# Reshaping a minibinder against a DUF952 protein

The starting design is a 94-residue minibinder whose three helices all meet its target, a DUF952 domain-containing protein from Alphaproteobacteria. The structures here are computed, so every effect on binding is a prediction rather than a measurement.

Starting design: QSLKNLSKRERKRLRILKLYIHMLVSALMRALEKNKTQEDFKKQVEEIKENYEKLVEREVPDEELKELLFEVFEIIIEQFIEKHKEQVAARAAQ

Target: MVHDARVPLRPRRLAIHSALGGGVTGQDCVVIWDLCSVLIYKILTRAEWLAAQSSGQFTGSEIDRRDGYIHFSTAEQARETARLHFHGKADLVVLEVPTEGLGAAIVWEPSRGSQLFPHLYAPLAIEHVTAVHDAPLGADDVPVLNFLD

Folding the sequences together gives this model.
Amino acid sequence: MVHDARVPLRPRRLAIHSALGGGVTGQDCVVIWDLCSVLIYKILTRAEWLAAQSSGQFTGSEIDRRDGYIHFSTAEQARETARLHFHGKADLVVLEVPTEGLGAAIVWEPSRGSQLFPHLYAPLAIEHVTAVHDAPLGADDVPVLNFLD
Amino acid sequence: QSLKNLSKRERKRLRILKLYIHMLVSALMRALEKNKTQEDFKKQVEEIKENYEKLVEREVPDEELKELLFEVFEIIIEQFIEKHKEQVAARAAQ
């Protein structure tokens, strides 16, 4: 018998709620809405960040301006981005930005390999940045992103 | 609070779940805005679902999470269409 994939499997939906720390309660509704919130990350120099704070917005690093959008990473992508593109680069910061409020300007597109990366097709107003983390070089000259742990 | 007591594994699973839900909803919103007909919109929704299932198959090693994501995609698409049913209905029938 072929299972009709269009019909939700109620037990697995309840398992999601249980795995997230609750049975079927009003708290389950809050967790579901919270699942729409995603943090994305931009690695840049401290000088670039200071300039953005002075002007009120970050318009992109040189590569962002060349490509026509600001490159971001997810939490899962950020360490590889640091390793591939920021090896040996000192005095870096990482902007933590929720996608909420950025609307259609965030587009998830292939960039390297088969993964989707968040690209921002607009300047980033500094009030959208919810945290700024240091990314010092480790012993291997790769920026360390311990705030992700 | 129960969310504070999540293990490192459970927090990673939740982060990945949130990411895929967000990406799917973003793709559905773009499809709703770009397509002029209900038929083209529905066709693109099927494409989006298939592409995201392939992406999950490729990128998510956690087999339990993978199966969960497939189920979640079905649920999210149904909820999206219901939430935006007036906007979907306003598309020209074709």
């Amino acid at each position: 018998m072929v299972h009709d994939a269009r019909v939700p499997l109620r037990p697995r939906r309840l398992a999601i709620h249980s795995a997230l720390g609750g049975g079927v309660t009003g708290q389950d509704c809050v967790v579901i809405w919270d699942l729409c919130s995603v943090l994305i990350y931009k690695i840049l120099t401290r000088a670039e960040w200071l300039a953005a704070q002075s002007s009120g917005q970050f318009t992109g690093s040189e590569i962002d301006r060349r490509d026509g959008y600001i490159h971001f990473s997810t939490a899962e992508q950020a360490r590889e981005t640091a390793r591939l593109h920021f090896h040996g680069k000192a005095d870096l910061v990482v902007l933590e930005v929720p996608t909420e409020g950025l609307g259609a300007a965030i587009v998830w597109e292939p960039s390297r390999g088969s993964q989707l990366f968040p690209h921002l097709y607009a300047p980033l107003a500094i009030e959208h940045v919810t945290a700024v983390h240091d990314a010092p070089l480790g012993a291997d000259d790769v920026p360390v992103l311990n705030f992700l742990d | 609070q129960s969310l504070k007591n999540l293990s490192k594994r459970e927090r990673k699973r939740l982060r990945i779940l949130k990411l895929y839900i967000h990406m799917l909803v973003s793709a559905l919103m773009r499809a709703l805005e770009k397509n002029k007909t209900q038929e083209d919109f529905k066709k693109q929704v099927e494409e989006i679902k298939e592409n995201y299932e392939k992406l999950v198959e490729r990128e998510v090693p956690d087999e339990e999470l993978k199966e969960l994501l497939f189920e979640v995609f079905e649920i999210i698409i149904e909820q999206f269409i219901e939430k935006h049913k007036e906007q979907v209905a306003a598309r020209a029938a074709q």

Target residues are always labelled as such; all others belong to the binder. On helix 1, L19, H22 and M23 gather around target W108, while R15 forms a salt bridge with target E76. Helix 2 sets Y52 and L55 against target L116, with R58 and E59 hydrogen-bonding to the same loop. On helix 3, L68 and V72 rest on target I16.

Each variant is built from and compared with the best design so far, the incumbent.

## H22Q+M23Q+E78P

What happens when helix 1 takes two glutamines and helix 3 a proline?

Result: The modelled interaction gets much weaker, and the starting design stays. H22 originally hydrogen-bonds to target W108 and nestles among target V38, T99 and W108; M23 bridges target W108 and L116. The variant cannot be placed reliably on the target. Glutamine may cover this largely nonpolar patch poorly, but proline could also distort helix 3, even though E78 has no lasting contact.

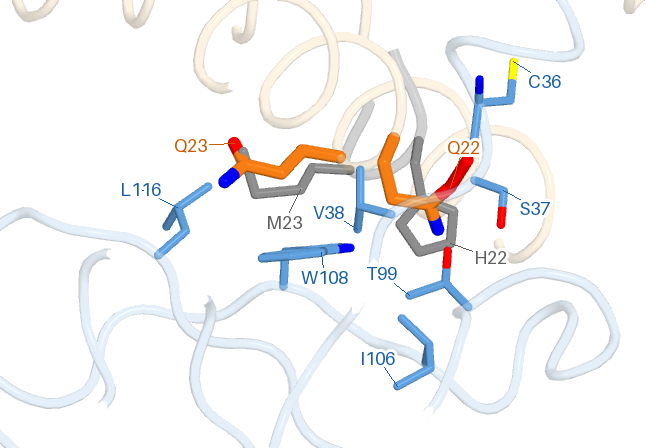
H22Q+M23Q near target V38, T99, W108 and L116, with old side chains gray, new ones orange and target residues blue. Dashes in these pictures mark polar contacts in a single prediction; the discussion ignores those that don't recur across predictions.

## L17F+Q38L

How do phenylalanine on helix 1 and leucine on helix 2 fare?

Result: The predicted effect is positive, and both substitutions carry forward. L17 only grazes target I16, and F17, Q38 and L38 make no persistent contact. The binder shifts, losing the packing of R15 against target E76 and E59 against target Q115. These contacts do not explain the gain.

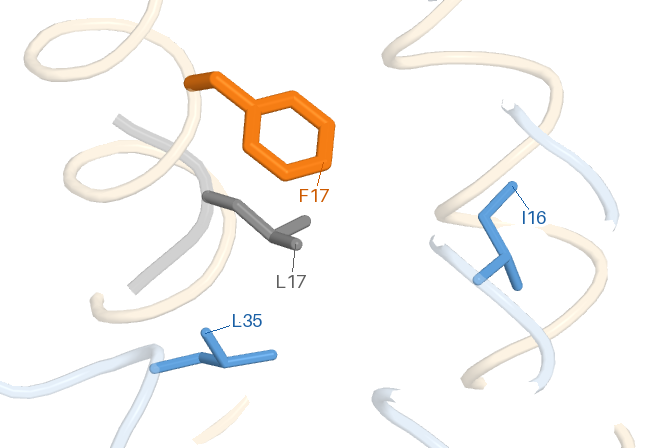
L17F with target I16 and L35.

## R58N+K83V

Does replacing two positively charged side chains matter?

Result: Predicted binding is about the same, so the incumbent remains. R58 on helix 2 hydrogen-bonds to target S114, including its backbone, whereas the shorter N58 loses contact. Position 83 on helix 3 engages nothing steadily in either form. The arginine's bonds therefore appear dispensable here.

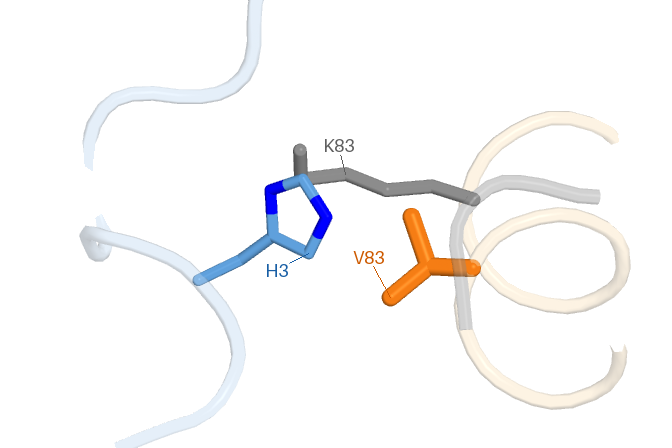
K83V with target H3, the old binder overlaid on the new pose.

## E10D+M23F

What follows from a shorter acid and a new aromatic ring on helix 1?

Result: The pair is predicted to destabilize the complex severely and is dropped. No trustworthy binding arrangement emerges. E10 has no regular partner, so suspicion falls on position 23, where a rigid ring may not fit against target W108 and L116 as flexible methionine does. Neither substitution is tested alone, however.

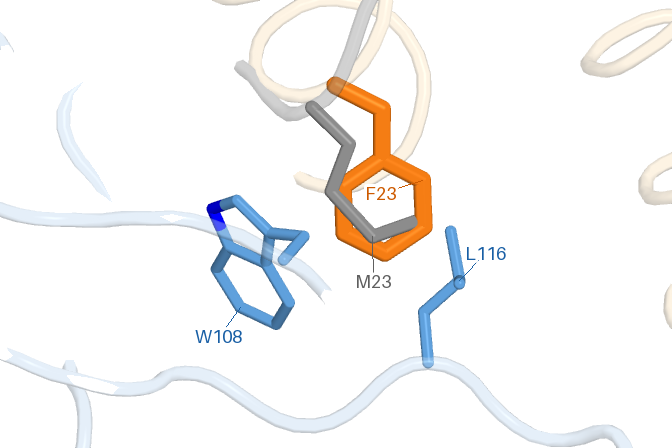
M23F with target W108 and L116.

## E64Q+K83E

What does redistributing charge along helix 3 do?

Result: The predicted effect is neutral, and neither substitution is kept. The binder shifts, but neither position holds a target contact before or after, consistent with these charges contributing little to the interface.

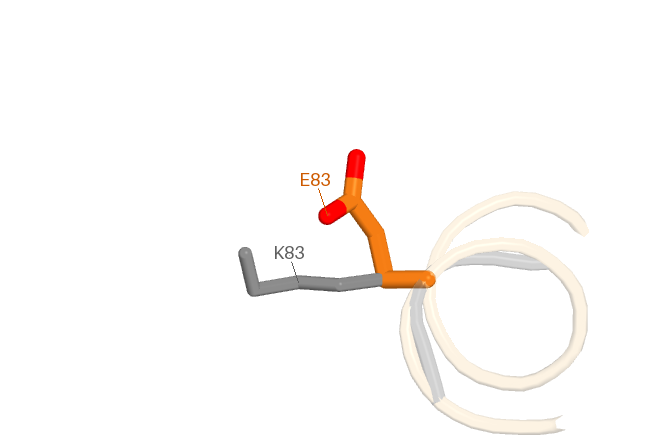
K83E, the old binder overlaid on the new pose, with no target residue near enough to draw.

## S26Y+Q79I

How does the complex respond to tyrosine on helix 1 and isoleucine on helix 3?

Result: The modelled interaction gets weaker, leaving the incumbent in place. Where S26 skims target W108, Y26 lies against target W33, I106 and W108. I79 gains contacts with target V24, D28 and C29, and F80 and K83 also find partners. However, the binder moves, and R58 and E59 each lose a hydrogen bond to target S114. The added packing may come at the expense of the fit elsewhere.

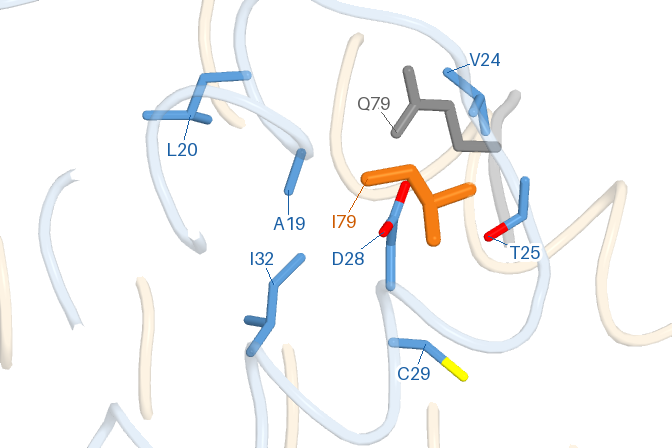
Q79I with target V24, D28 and C29.

## R13M+R30Q

What if two arginines on helix 1 become uncharged residues?

Result: The predicted effect is negative, and the pair is discarded. Position 13 has no consistent contact either way, and Q30 meets target V107 as R30 does. The lost charge or the accompanying shift in pose could matter, but the contacts leave the cause open.

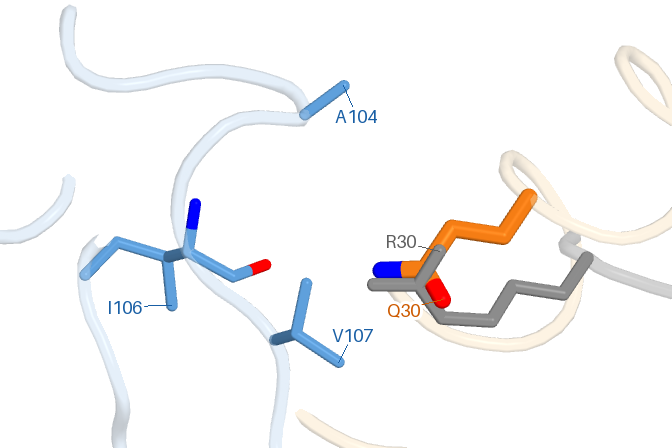
R30Q with target A104, I106 and V107.

## I16L+V25G

What comes of placing leucine and glycine in helix 1?

Result: This variant is predicted to stabilize the complex and becomes the incumbent. L16 preserves the contact with target E76. V25 presses against target W33, which G25 only brushes, and the repositioned binder brings F17 onto target I16. Glycine usually costs helix stability, but removing bulk may let the surfaces settle together; the leucine could also contribute.

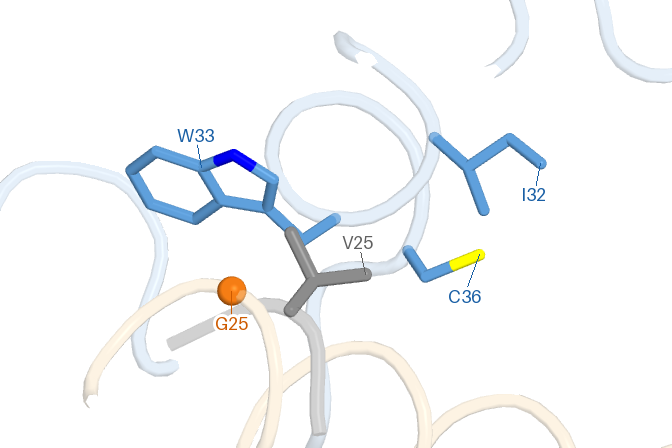
V25G with target I32, W33 and C36.

## L55K+R58Q+F80H

How do lysine and glutamine on helix 2 combine with histidine on helix 3?

Result: The predicted effect is strongly negative, and the incumbent stands. K55 still meets target L116 and adds a hydrogen bond to the backbone of target S114, but Q58 loses the arginine's bonds there. Position 80 trades a faint contact with target V30 for one with target W33. As the binder shifts, L16, F17 and M29 lose their packing on target E76, I16 and W33, respectively. A charge beside nonpolar target L116 may be costly, especially since losing R58 is tolerated in R58N+K83V.

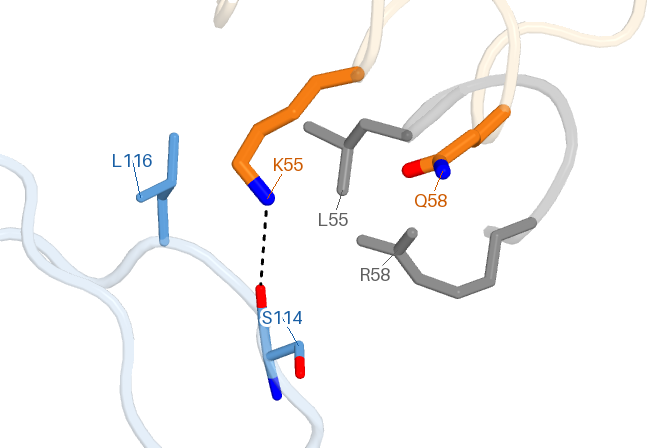
L55K+R58Q with target S114 and L116.

## L68D+Q79Y

What do aspartate and tyrosine do on helix 3?

Result: They are predicted to destabilize the complex and are not retained. L68 covers target I16, whereas D68 merely grazes target R12. Y79 exchanges the glutamine's contacts with target G26 and V30 for target C29, and I21 loses its packing on target W33. Replacing a hydrophobic contact with a short, charged group plausibly contributes.

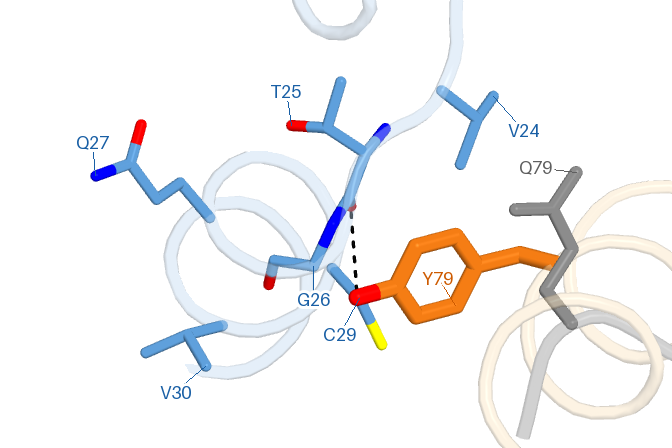
Q79Y with target G26, C29 and V30.

## L6M+Y52H+Q79E

What is the effect of changing a loop, helix 2 and helix 3 together?

Result: The modelled interaction gets stronger, and all three substitutions join the incumbent. Loop position 6 has no steady partner before or after. H52 touches target L116 more lightly than tyrosine does, and E79 keeps only a glancing contact with target V30, losing target G26. F17 also leaves target I16 as the pose shifts. These thinner contacts offer no clear reason for the improvement.

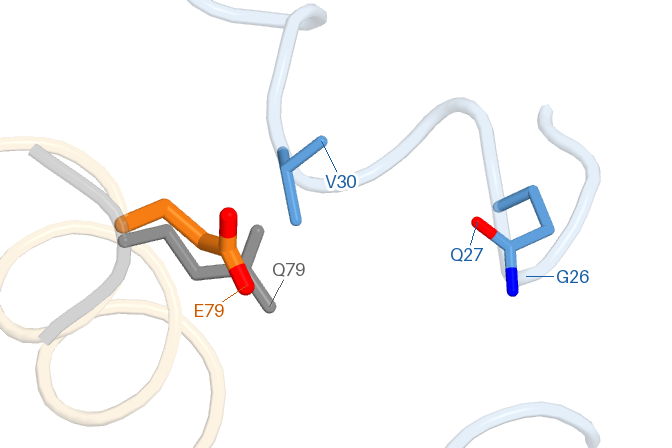
Q79E with target G26, Q27 and V30.

## M29L+N51D

Does leucine on helix 1 with aspartate on helix 2 make a difference?

Result: Predicted stability hardly changes, and the incumbent is retained. L29 takes over methionine's contact with target W33, suggesting that either nonpolar side chain suits the ring. Position 51 remains unengaged, while E59 regains its packing against target Q115.

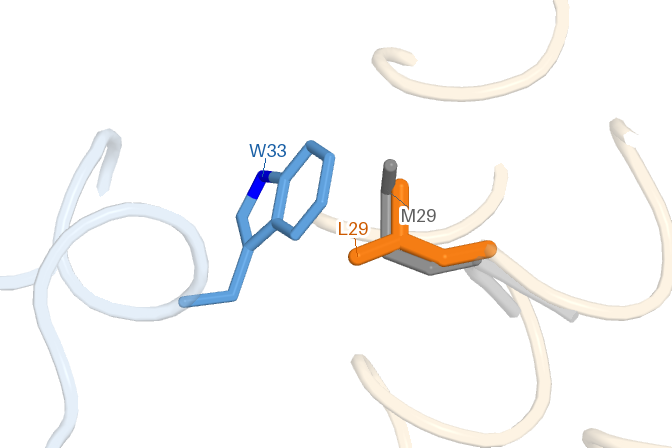
M29L with target W33.

## M29L+I76V

What if that leucine is paired with valine on helix 3?

Result: The modelled interaction holds level, so neither carries forward. L29 again lies on target W33, and E59 settles against target Q115. V76, one carbon smaller than isoleucine, loses its contact with target W33, a loss this combination appears to tolerate.

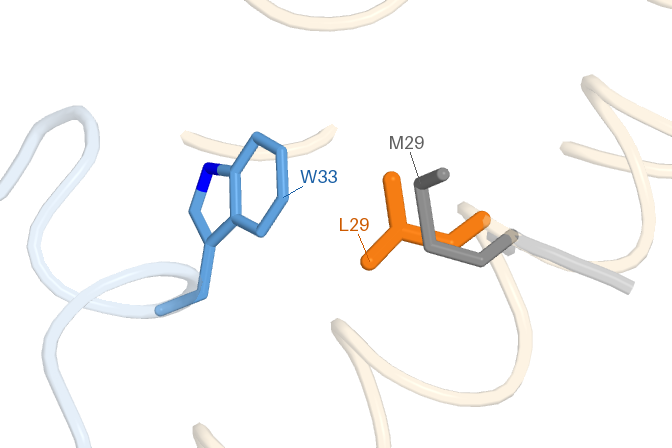
M29L beside target W33.

## I21V+R30H+E46A

How do valine and histidine on helix 1 fare with alanine on helix 2?

Result: There is no appreciable predicted effect, and the incumbent stays. I21 skims target W33, while V21 sits against target W33 and C36; H22 also reaches that cysteine. Position 30 moves from target V107 to target A104, and position 46 remains without a partner. Extra contacts need not bring a predicted gain.

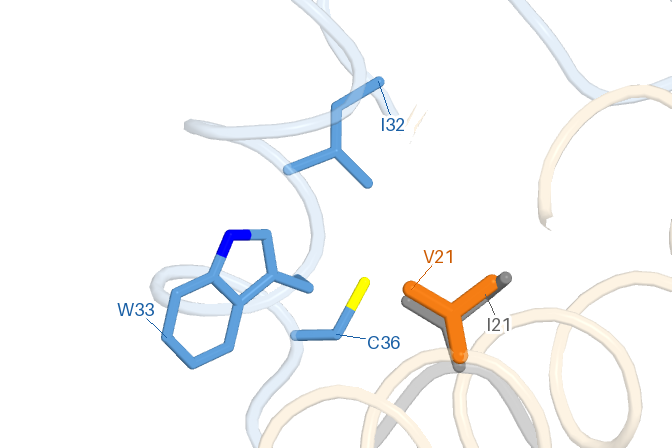
I21V with target I32, W33 and C36.

## I21V+R30H+L55I

What happens when the same helix 1 pair accompanies isoleucine on helix 2?

Result: The complex is predicted to be about as stable as before, so nothing is adopted. I55 preserves the nonpolar contact with target L116, and V21 and H22 repeat their new contacts. H30 meets target A104 and hydrogen-bonds to the backbone of target I106, while E79 reaches target C29. E59 loses its bond to target S114, possibly offsetting these additions.

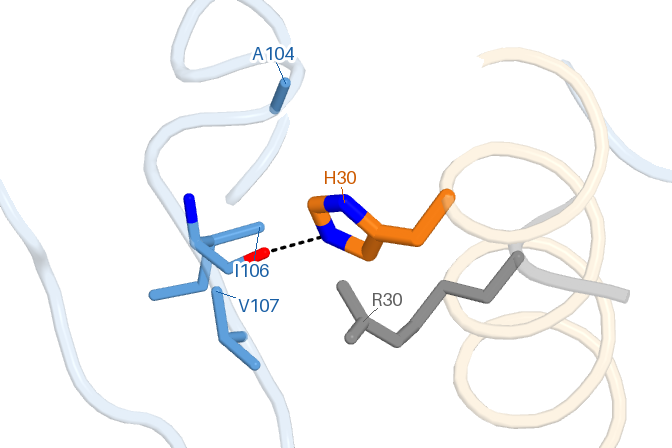
R30H with target A104, I106 and V107.

## I21V+M29L

What do two conservative substitutions on helix 1 amount to?

Result: Modelled binding is essentially unchanged, and the incumbent continues. V21 rests on target C36 instead of brushing target W33, and L29 gives up methionine's contact with that tryptophan. This part of the interface seems to accept several arrangements.

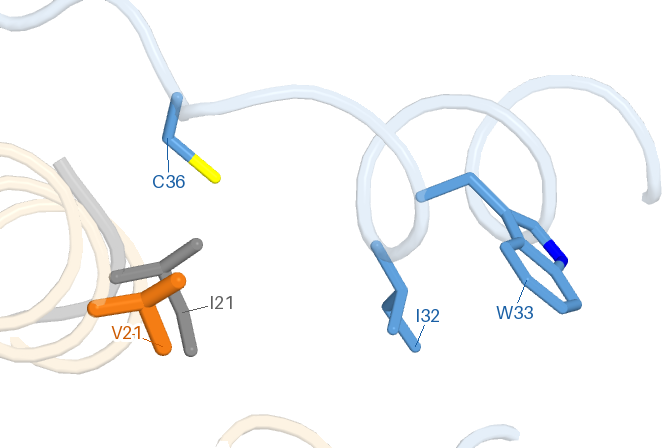
I21V near target I32, W33 and C36.

## R13A+M29L+R30H

How do alanine, leucine and histidine work together on helix 1?

Result: The modelled interaction gets weaker, and the variant is set aside. A13 loses a light touch on target A19, L29 leaves target W33, and H30 meets target A104 instead of target V107. The shifted binder gains contacts, including a salt bridge from E71 to target R12, but R58 and E59 each lose a hydrogen bond to target S114. As in R13M+R30Q, both arginines are gone, hinting that their joint loss matters.

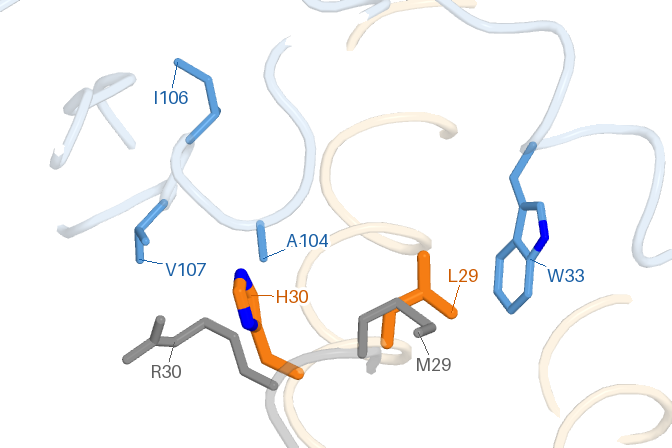
R30H+M29L with target W33, A104, I106 and V107.

## The final design: L6M+I16L+L17F+V25G+Q38L+Y52H+Q79E

The best design is the incumbent established by L6M+Y52H+Q79E, which also carries L17F+Q38L and I16L+V25G. Its modelled interaction is much stronger than the starting design's, and its interface is predicted with confidence.

Final sequence: QSLKNMSKRERKRLRLFKLYIHMLGSALMRALEKNKTLEDFKKQVEEIKENHEKLVEREVPDEELKELLFEVFEIIIEEFIEKHKEQVAARAAQ

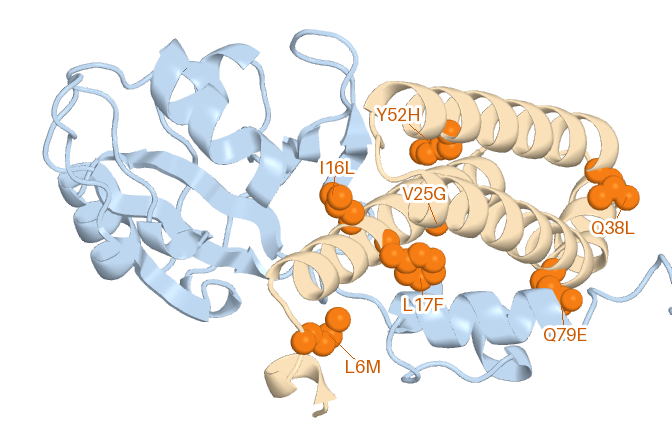
The final complex, with the target pale blue, the binder pale orange and side chains that differ from the start as orange spheres.

## What this target wants from a binder

The predictions favor a helix 1 core of L19, H22 and M23 around target W108: nonpolar side chains flanking a ring that can both pack and hydrogen-bond. Positively charged R15 pairs with target E76, and R30 lies along target V107.

Around that core, they favor hydrophobic residues: L55 on target L116, L68 and V72 on target I16, F17 on target L20, and M29, I76 and F80 around target W33, where modest changes are tolerated. Polar R58 and E59 bond to target S114, though R58 appears replaceable. The best design keeps positions 25 and 26 small.

The predictions argue against replacing H22 or M23, putting charge at 55 or 68, introducing proline into helix 3, or removing R13 and R30 together. Each warning is an inference, because every variant changes more than one residue.